# Side-chain requirements of a nanobody interface with a fungal reductase domain

A site made of strands, loops and a short stretch of helix, with valines scattered among charged residues, poses a mixed chemical problem: a binder has to cover small nonpolar patches without stranding the polar groups beside them. The target here was such a site on the FAD-binding FR-type domain of NADH-cytochrome b5 reductase 2 from Pyricularia oryzae.

Target sequence: KGFVSLQLDDVEVVNHNTKRLRFKLPEDDMVSGLHVASALLTKFKPEGAEKPVLRPYTPISDEDQKGYLDLIVKKYEGGPMSTHIHELVPGQKLDFKGPLPKYEWS

Starting nanobody: QWQLVESGGGLVQAGGSLRLSCTASGFTYPIVALGWYRQTAGNEREWVAAITIGGRTDYADSVKGRFTISRDNAKNTVYLQMNSLKPEDTAVYYCAAVVEHPIAQKGPSVYWGQGTPVTVSS

Computed backbone of the complex, before any changes:
């Protein structure tokens, strides 16, 4: 299917360029425990841009955690998605798609 | 130390307008976004609007078209212009600042003001 918009629930500074972000999953019974190392595609289209910015992130998942999806995101200079993510306030949404296909053996 | 001071709350009739202000001072960390939230008794705080340091804005669906967030960069002040107010907009309105830390130290990313009450009478 397509992208799902998830609401930012909480954000914590890890260090000078890294934040932990917790997003709320659409349903309480959804499991944030993706298969280990599964990547999700994020999407953000800057105002006035022709194409959206797409960037994969691997969640830090708790295999029995329900209702939330956690990311650790390092901000890169000139990185449009990482900069966008660091500017989010709780309550705003980010588009996710996934999990992404991986090589046959993980 | 750091402060976020909201002002501009009060009593207004339905259909009226109110302008909230929030001034940030004393932050030693860069503020990258500012937001407005509101809370009614017995409920969780709900996000209303946000503006980034670069001026990009975003709104909750319930207020789109009625509320406008803006920022005066020179004064470290964010505003919320609230038009076409409804009784369900009655709440305590909170300002919040989202920061980045320039030194490698763990800490909160979001800092909260003390709130300014808004009452919309029918």
């Amino acid at each position: 299917k397509g992208f799902v918009s998830l609401q930012l629930d909480d954000v914590e500074v890890v260090n000078h360029n890294t934040k932990r972000l917790r997003f709320k999953l659409p349903e309480d019974d959804m499991v944030s425990g993706l298969h280990v190392a599964s990547a999700l595609l994020t999407k953000f289209k800057p105002e006035g841009a022709e194409k959206p910015v797409l960037r994969p992130y691997t969640p830090i998942s708790d295999e029995d955690q329900k209702g939330y999806l956690d990311l650790i995101v390092k901000k890169y200079e000139g990185g449009p998605m990482s900069t966008h993510i660091h500017e989010l306030v709780p309550g705003q949404k980010l588009d996710f798609k996934g999990p992404l296909p991986k090589y046959e053996w993980s | 130390q750091w402060q976020l001071v909201e002002s501009g709350g009060g009593l207004v009739q339905a259909g009226g307008s109110l302008r909230l202000s929030c001034t940030a001072s004393g932050f030693t960390y860069p503020i990258v976004a500012l937001g407005w939230y509101r809370q009614t008794a017995g409920n969780e705080r709900e996000w209303v609007a946000a503006i980034t340091i670069g001026g990009r804005t975003d709104y909750a669906d319930s207020v789109k078209g009625r509320f406008t967030i803006s920022r005066d960069n020179a004064k470290n002040t964010v505003y919320l212009q609230m038009n076409s107010l409804k009784p369900e907009d009655t709440a305590v309105y909170y300002c919040a600042a989202v920061v980045e830390h320039p030194i490698a130290q763990k800490g909160p990313s979001v800092y909260w003001g003390q709130g300014t009450p808004v009452t919309v009478s029918s």

All structures and outcomes were computed predictions, and real binding may differ. Residues were numbered sequentially along each chain, without an antibody numbering scheme. Each trial mutated the nanobody and was compared with the reference, the best design up to that point.

## The three CDR loops

The first trial, proline in place of Ala33, ranked far worse than the starting design. This CDR1 alanine had only grazed target Glu87 and Val89, and the variant could not be placed reliably. Proline restricts the backbone, which this loop may not have tolerated in its original surroundings.

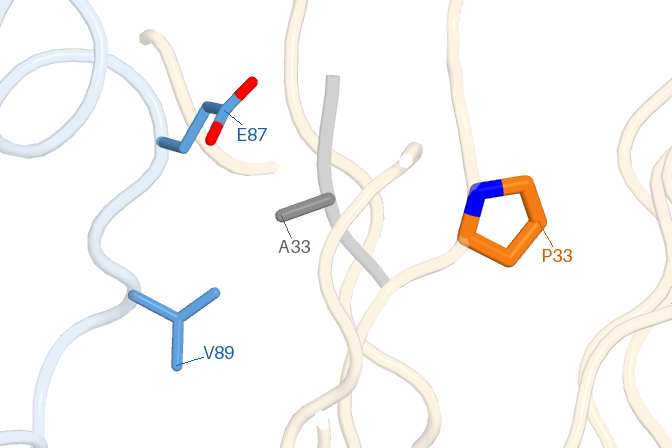
Proline (orange) in place of Ala33 (gray), overlaid on the earlier pose beside target Glu87 and Val89 (blue). The close-ups each come from a single predicted structure, whose polar contacts are dashed; the description keeps to bonds found in a majority of the models.

Isoleucine in place of Val98 with tryptophan in place of Ser109 scored far below the reference. In CDR3, Val98 had rested on target Val89, while Ser109 lay against target Val11 and Glu12 and hydrogen-bonded to Lys19. No dependable complex emerged, perhaps because one or both larger side chains crowded the interface.

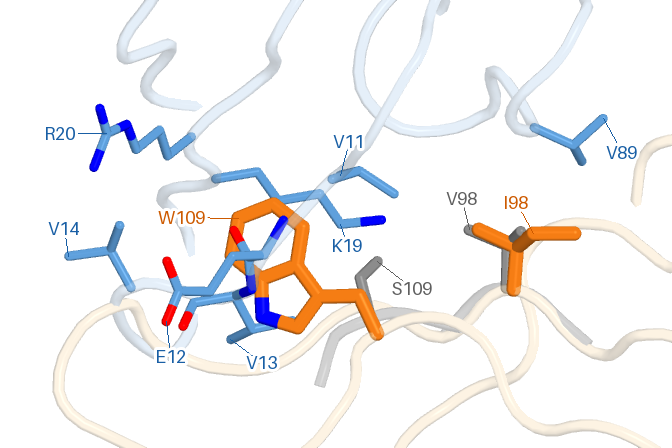
Ile98 and Trp109 overlaid on the earlier pose, near target Val11, Glu12, Lys19 and Val89.

Asparagine in place of Val32, paired with leucine in place of Arg56, also ranked far worse. Val32 had leaned on target Glu87, and Arg56 in CDR2 had just reached target Phe44. The binding geometry became uncertain, and neither mutation could be blamed separately.

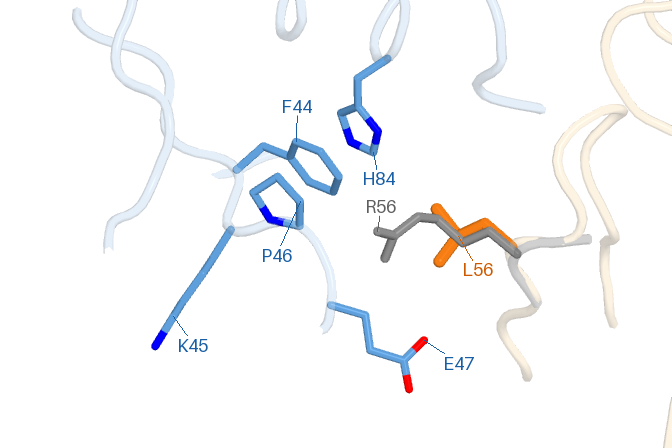
Leucine in place of Arg56, overlaid on the earlier pose near target Phe44 and His84.

With glutamine in place of Glu100, the design fell far below the reference. The CDR3 glutamate had formed a salt bridge with target Lys75, and the variant had no well-defined placement. Since glutamine is similar in size but neutral, the charge probably mattered.

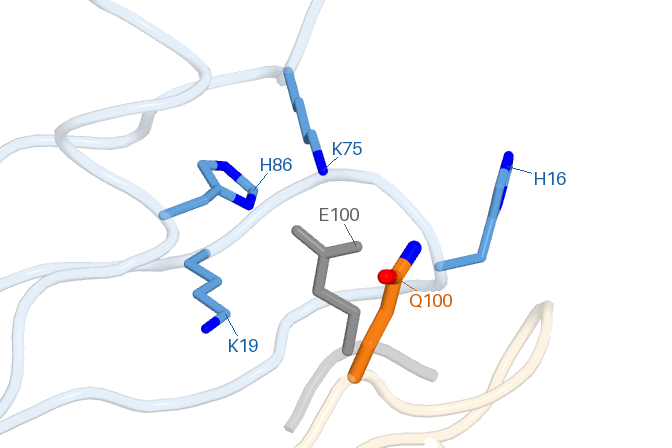
Glutamine in place of Glu100, with target His16, Lys19, Lys75 and His86.

Proline in place of Ala33, now with serine in place of Ile53, ranked better and became the reference. Pro33 packed against target Glu87 and Val89, while Ser53 gave up the isoleucine's marginal contact with Glu87. The nanobody shifted: its Ser109 gained a hydrogen bond to the backbone of target Val13, its Val32 left target Glu87, and its Trp47 and Ala50 eased off target Val89. Because proline alone had fared badly, the smaller residue at 53 apparently allowed it to fit.

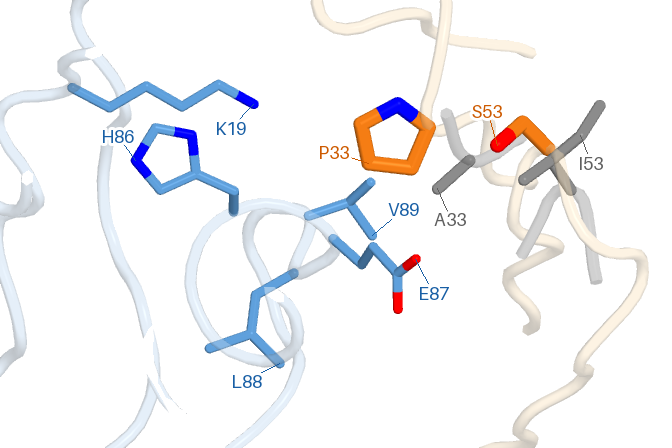
The Pro33 and Ser53 mutations, with target His86, Glu87, Leu88 and Val89.

Tyrosine in place of Pro33 together with lysine in place of Val110 scored far below this new reference. Both replaced compact nonpolar residues, the proline on target Glu87 and Val89 and the valine on target Pro90. The predicted complex was unreliable, and either bulk or charge could have been responsible.

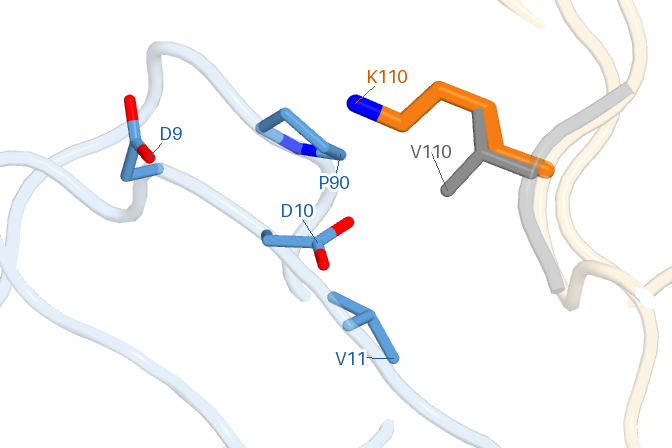
Lysine in place of Val110, overlaid on the earlier pose near target Asp10, Val11 and Pro90.

## The surface from target Glu87 to Gln92

A trial combining asparagine in place of Ala50 with aspartate in place of Glu100 ranked far worse. Ala50 had lightly touched target Val89 and Gln92, as Glu100 had target Val13, His16 and Lys19. The variant found no convincing orientation, which such slight contacts did not explain.

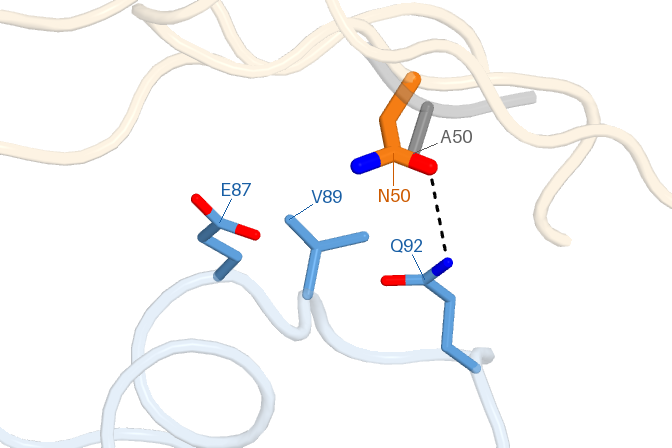
Asparagine in place of Ala50, with target Glu87, Val89 and Gln92.

Threonine in place of Asp58 scored far below the reference, although this CDR2 position kept its hydrogen bond to target Gln92. Nanobody Leu34, Trp47 and Ala50 settled onto target Val89, while Val110 left target Pro90. The branched threonine may have altered how the nanobody sat, but the contacts gave no clear cause.

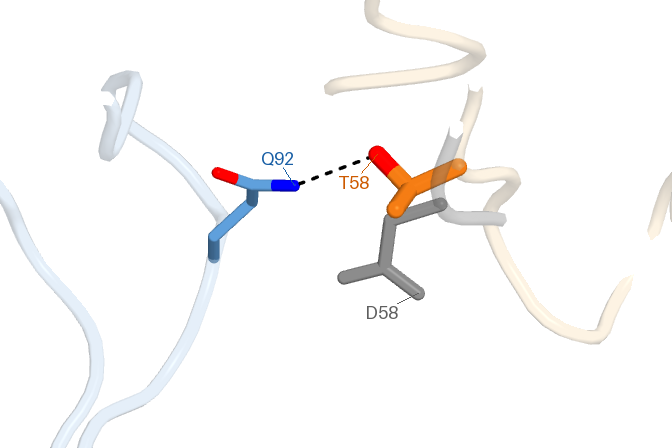
Threonine in place of Asp58, beside target Gln92.

Glycine in place of Val32 ranked better and was carried forward. Neither residue held a consistent contact with the target. Elsewhere, nanobody Ala50 gained packing against target Gln92, and Val110 lost it against target Pro90. The benefit was presumably indirect, perhaps from greater backbone freedom next to Pro33.

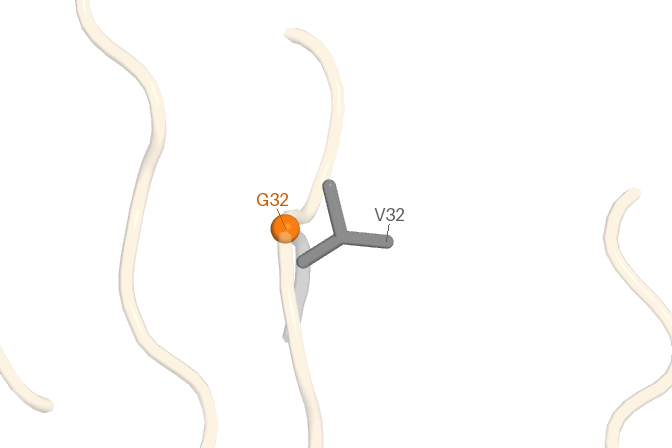
Glycine in place of Val32, with no target residue near enough to draw.

Restoring alanine in place of Pro33 ranked far worse. Close packing on target Glu87 and Val89 dwindled to a light touch, and nanobody Ser109 lost its hydrogen bond to target Val13. Other nanobody residues moved onto Val89 without compensating. This reversal isolated the proline's value in a design carrying Gly32 and Ser53.

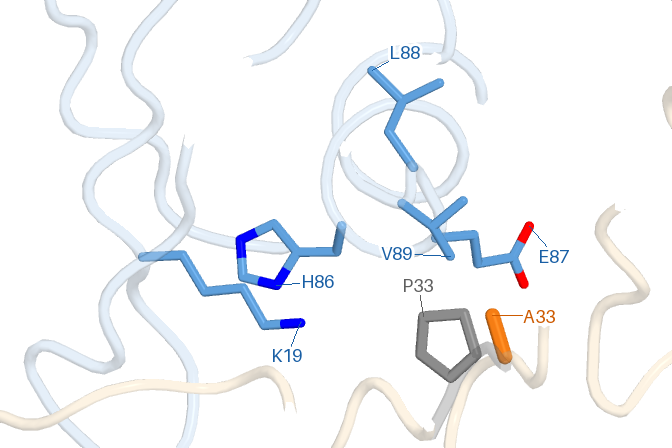
Alanine in place of Pro33, with target His86, Glu87, Leu88 and Val89.

Valine in place of Thr52 scored level with the reference and was not kept. Both residues lay against target Glu87, although nanobody Ala50 lost its packing on target Gln92. Valine exchanges threonine's hydroxyl for a methyl group, so the hydroxyl appeared dispensable.

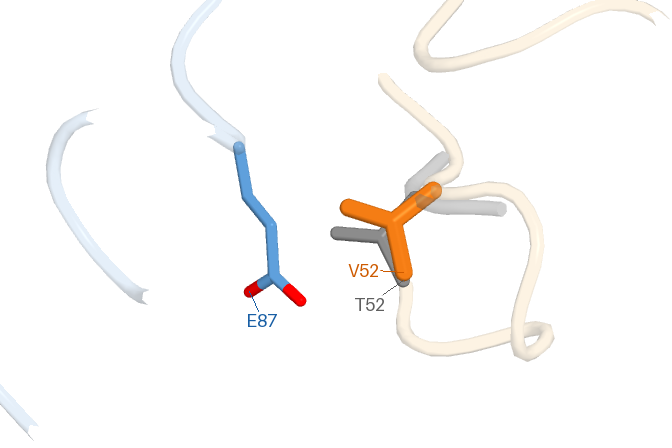
Valine in place of Thr52, beside target Glu87.

Alanine in place of Thr52 likewise ranked about the same, and threonine stayed. Alanine still met target Glu87, which gained hydrogen bonds from nanobody Ser53 and lost a salt bridge with nanobody Arg56. These polar changes may have roughly cancelled.

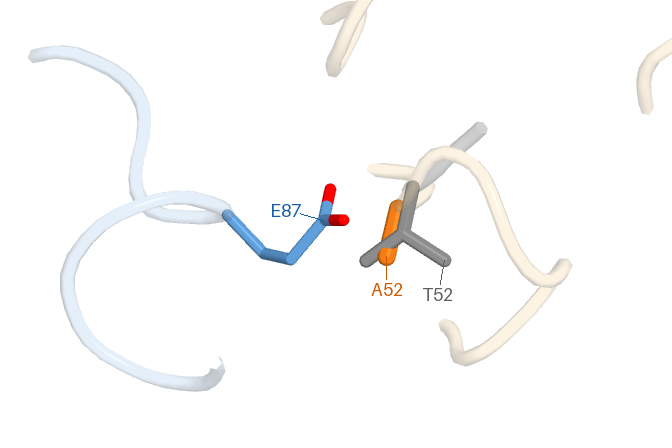
Alanine in place of Thr52, beside target Glu87.

## The target strand around Val13 and the neighbouring Val89 patch

Alanine in place of Val110 scored far below the reference. Both residues only brushed target Val11, and no other contact changed, so the interface offered no explanation. The valine may have helped to support the shape of CDR3.

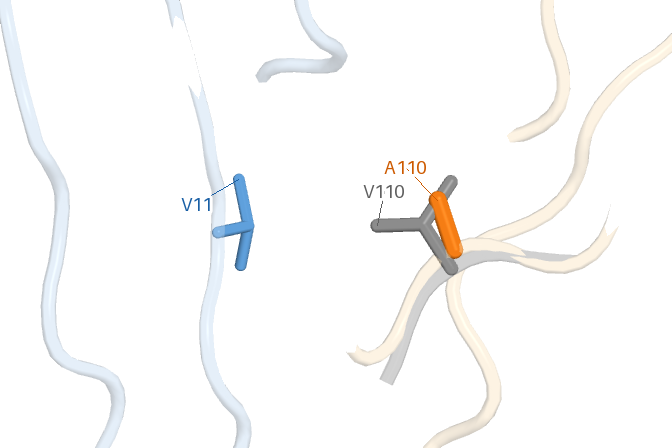
Alanine in place of Val110, beside target Val11.

Leucine in place of Pro33 with asparagine in place of Gln105 ranked far worse. The proline had sat against target Glu87 and Val89, whereas Gln105 had scarcely reached target Val14, and the variant could not be positioned with confidence. Losing proline was the likelier cause, given the earlier reversal, but the mutations were not separated.

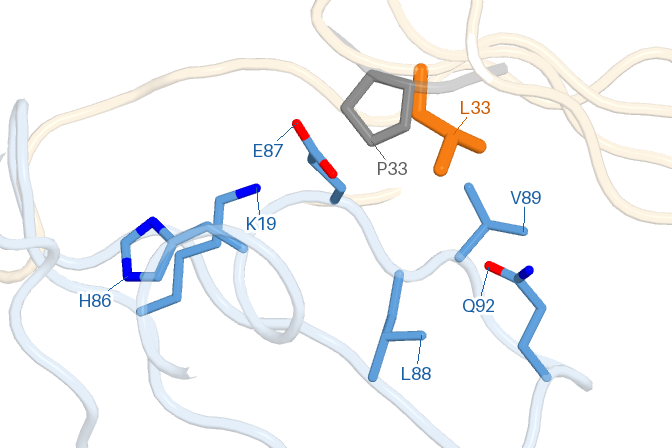
Leucine in place of Pro33, overlaid on the earlier pose near target Glu87, Val89 and Gln92.

Methionine in place of Leu34 scored above the reference and replaced it. Like leucine, it made only glancing contact with target Val89. The gains appeared in CDR3, where His101 packed against target Val13, and Pro102 and Ala104 formed backbone-to-backbone hydrogen bonds with target His16 and Val14, respectively. A salt bridge from nanobody Glu44 to target Lys24 was lost. The more flexible methionine may have let CDR3 settle along the strand.

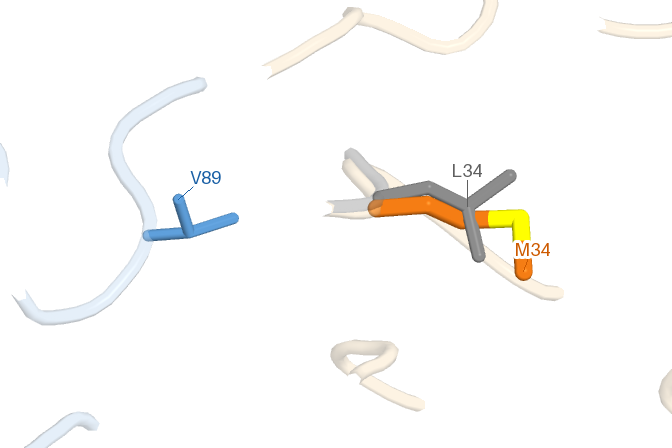
Methionine in place of Leu34, beside target Val89.

Serine in place of Asp58 left the ranking essentially unchanged and was not adopted. The hydrogen bond to target Gln92 persisted, suggesting that a negative charge was unnecessary. Threonine's poor result might therefore have reflected its branching, although it was tested in an earlier reference.

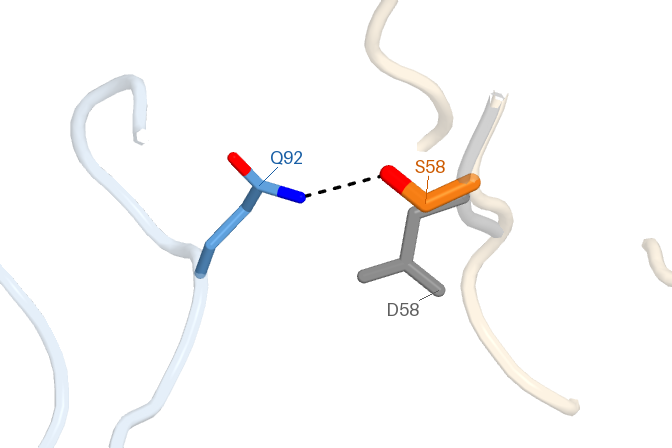
Serine in place of Asp58, beside target Gln92.

Leucine in place of Ala50 plus proline in place of Glu100 ranked far worse. In the reference, Ala50 fitted against target Gln92 and Glu100 formed a salt bridge with target Lys19. No trustworthy arrangement was predicted for the variant, with crowding, lost charge and a constrained CDR3 all plausible causes.

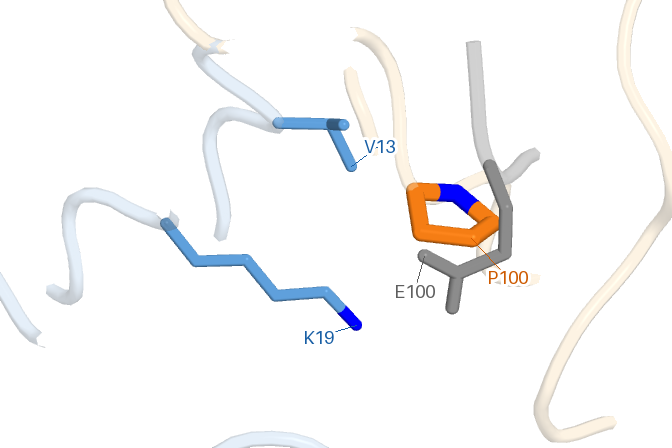
Proline in place of Glu100, overlaid on the earlier pose near target Val13 and Lys19.

Glutamine in place of His101 scored on a par with the reference, which was retained. Glutamine preserved the packing on target Val13 and added a hydrogen bond to its backbone, while nanobody Ala104 gained packing on target Val14. The new bond may only have repaid the cost of taking the amide out of water.

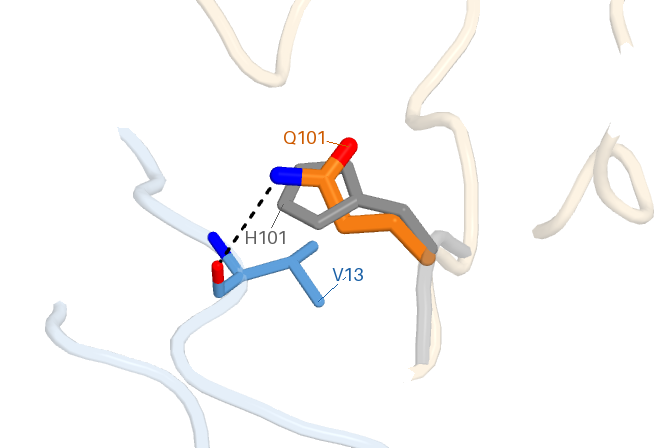
Glutamine in place of His101, beside target Val13.

Valine in place of Ile103 also ranked about the same and was set aside. Either residue merely skimmed target Val14 and Asn15, consistent with a peripheral side chain. Nanobody Val110 lost its packing on target Val11 at no evident cost.

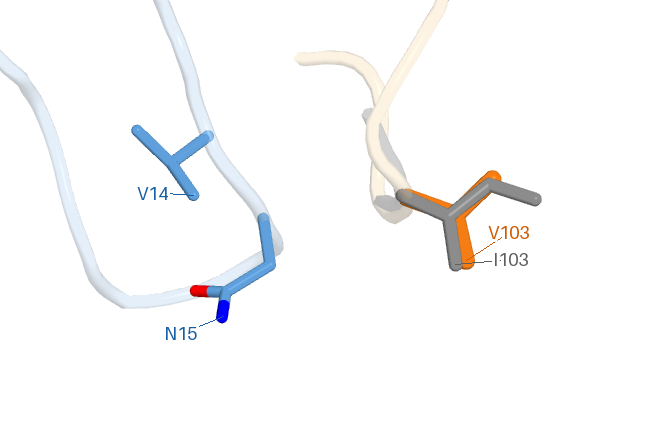
Valine in place of Ile103, with target Val14 and Asn15.

## The interface as a whole

The best design carried glycine in place of Val32, proline in place of Ala33, methionine in place of Leu34 and serine in place of Ile53. It ranked far better than the start, and its interface was predicted with confidence.

Final nanobody: QWQLVESGGGLVQAGGSLRLSCTASGFTYPIGPMGWYRQTAGNEREWVAAITSGGRTDYADSVKGRFTISRDNAKNTVYLQMNSLKPEDTAVYYCAAVVEHPIAQKGPSVYWGQGTPVTVSS

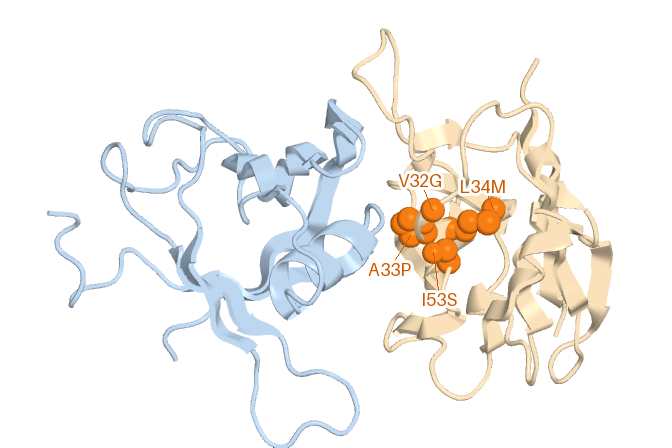
The final complex, with the target pale blue, the nanobody pale orange and side chains differing from the start as orange spheres.

Over target Glu87 and Val89, the predictions favored a compact proline at nanobody position 33, provided serine occupied 53. Glycine at 32 and methionine at 34 helped, apparently indirectly. Around them, nanobody Arg56 paired with target Glu87, framework Tyr37 and Trp47 covered target Pro90 through Gln92, and nanobody Ala50 fitted against Gln92. For the hydrogen bond to that glutamine, position 58 was served equally by aspartate or serine.

Along the target strand, the predictions favored a CDR3 that hydrogen-bonded to the backbone of target Val13, Val14 and His16, with glutamate at 100 near a target lysine and valine at 110. Nanobody positions 52, 101 and 103 tolerated the modest changes tried.

The mutations to avoid, on the evidence of single changes, were glutamine at 100, threonine at 58, alanine at 110 and a return to alanine at 33 once its neighbours had changed. Larger residues at 33, 50, 98 and 109 also appeared only in variants that ranked far worse, but always alongside a second mutation, so the predicted case against bulk at any one of them was less certain.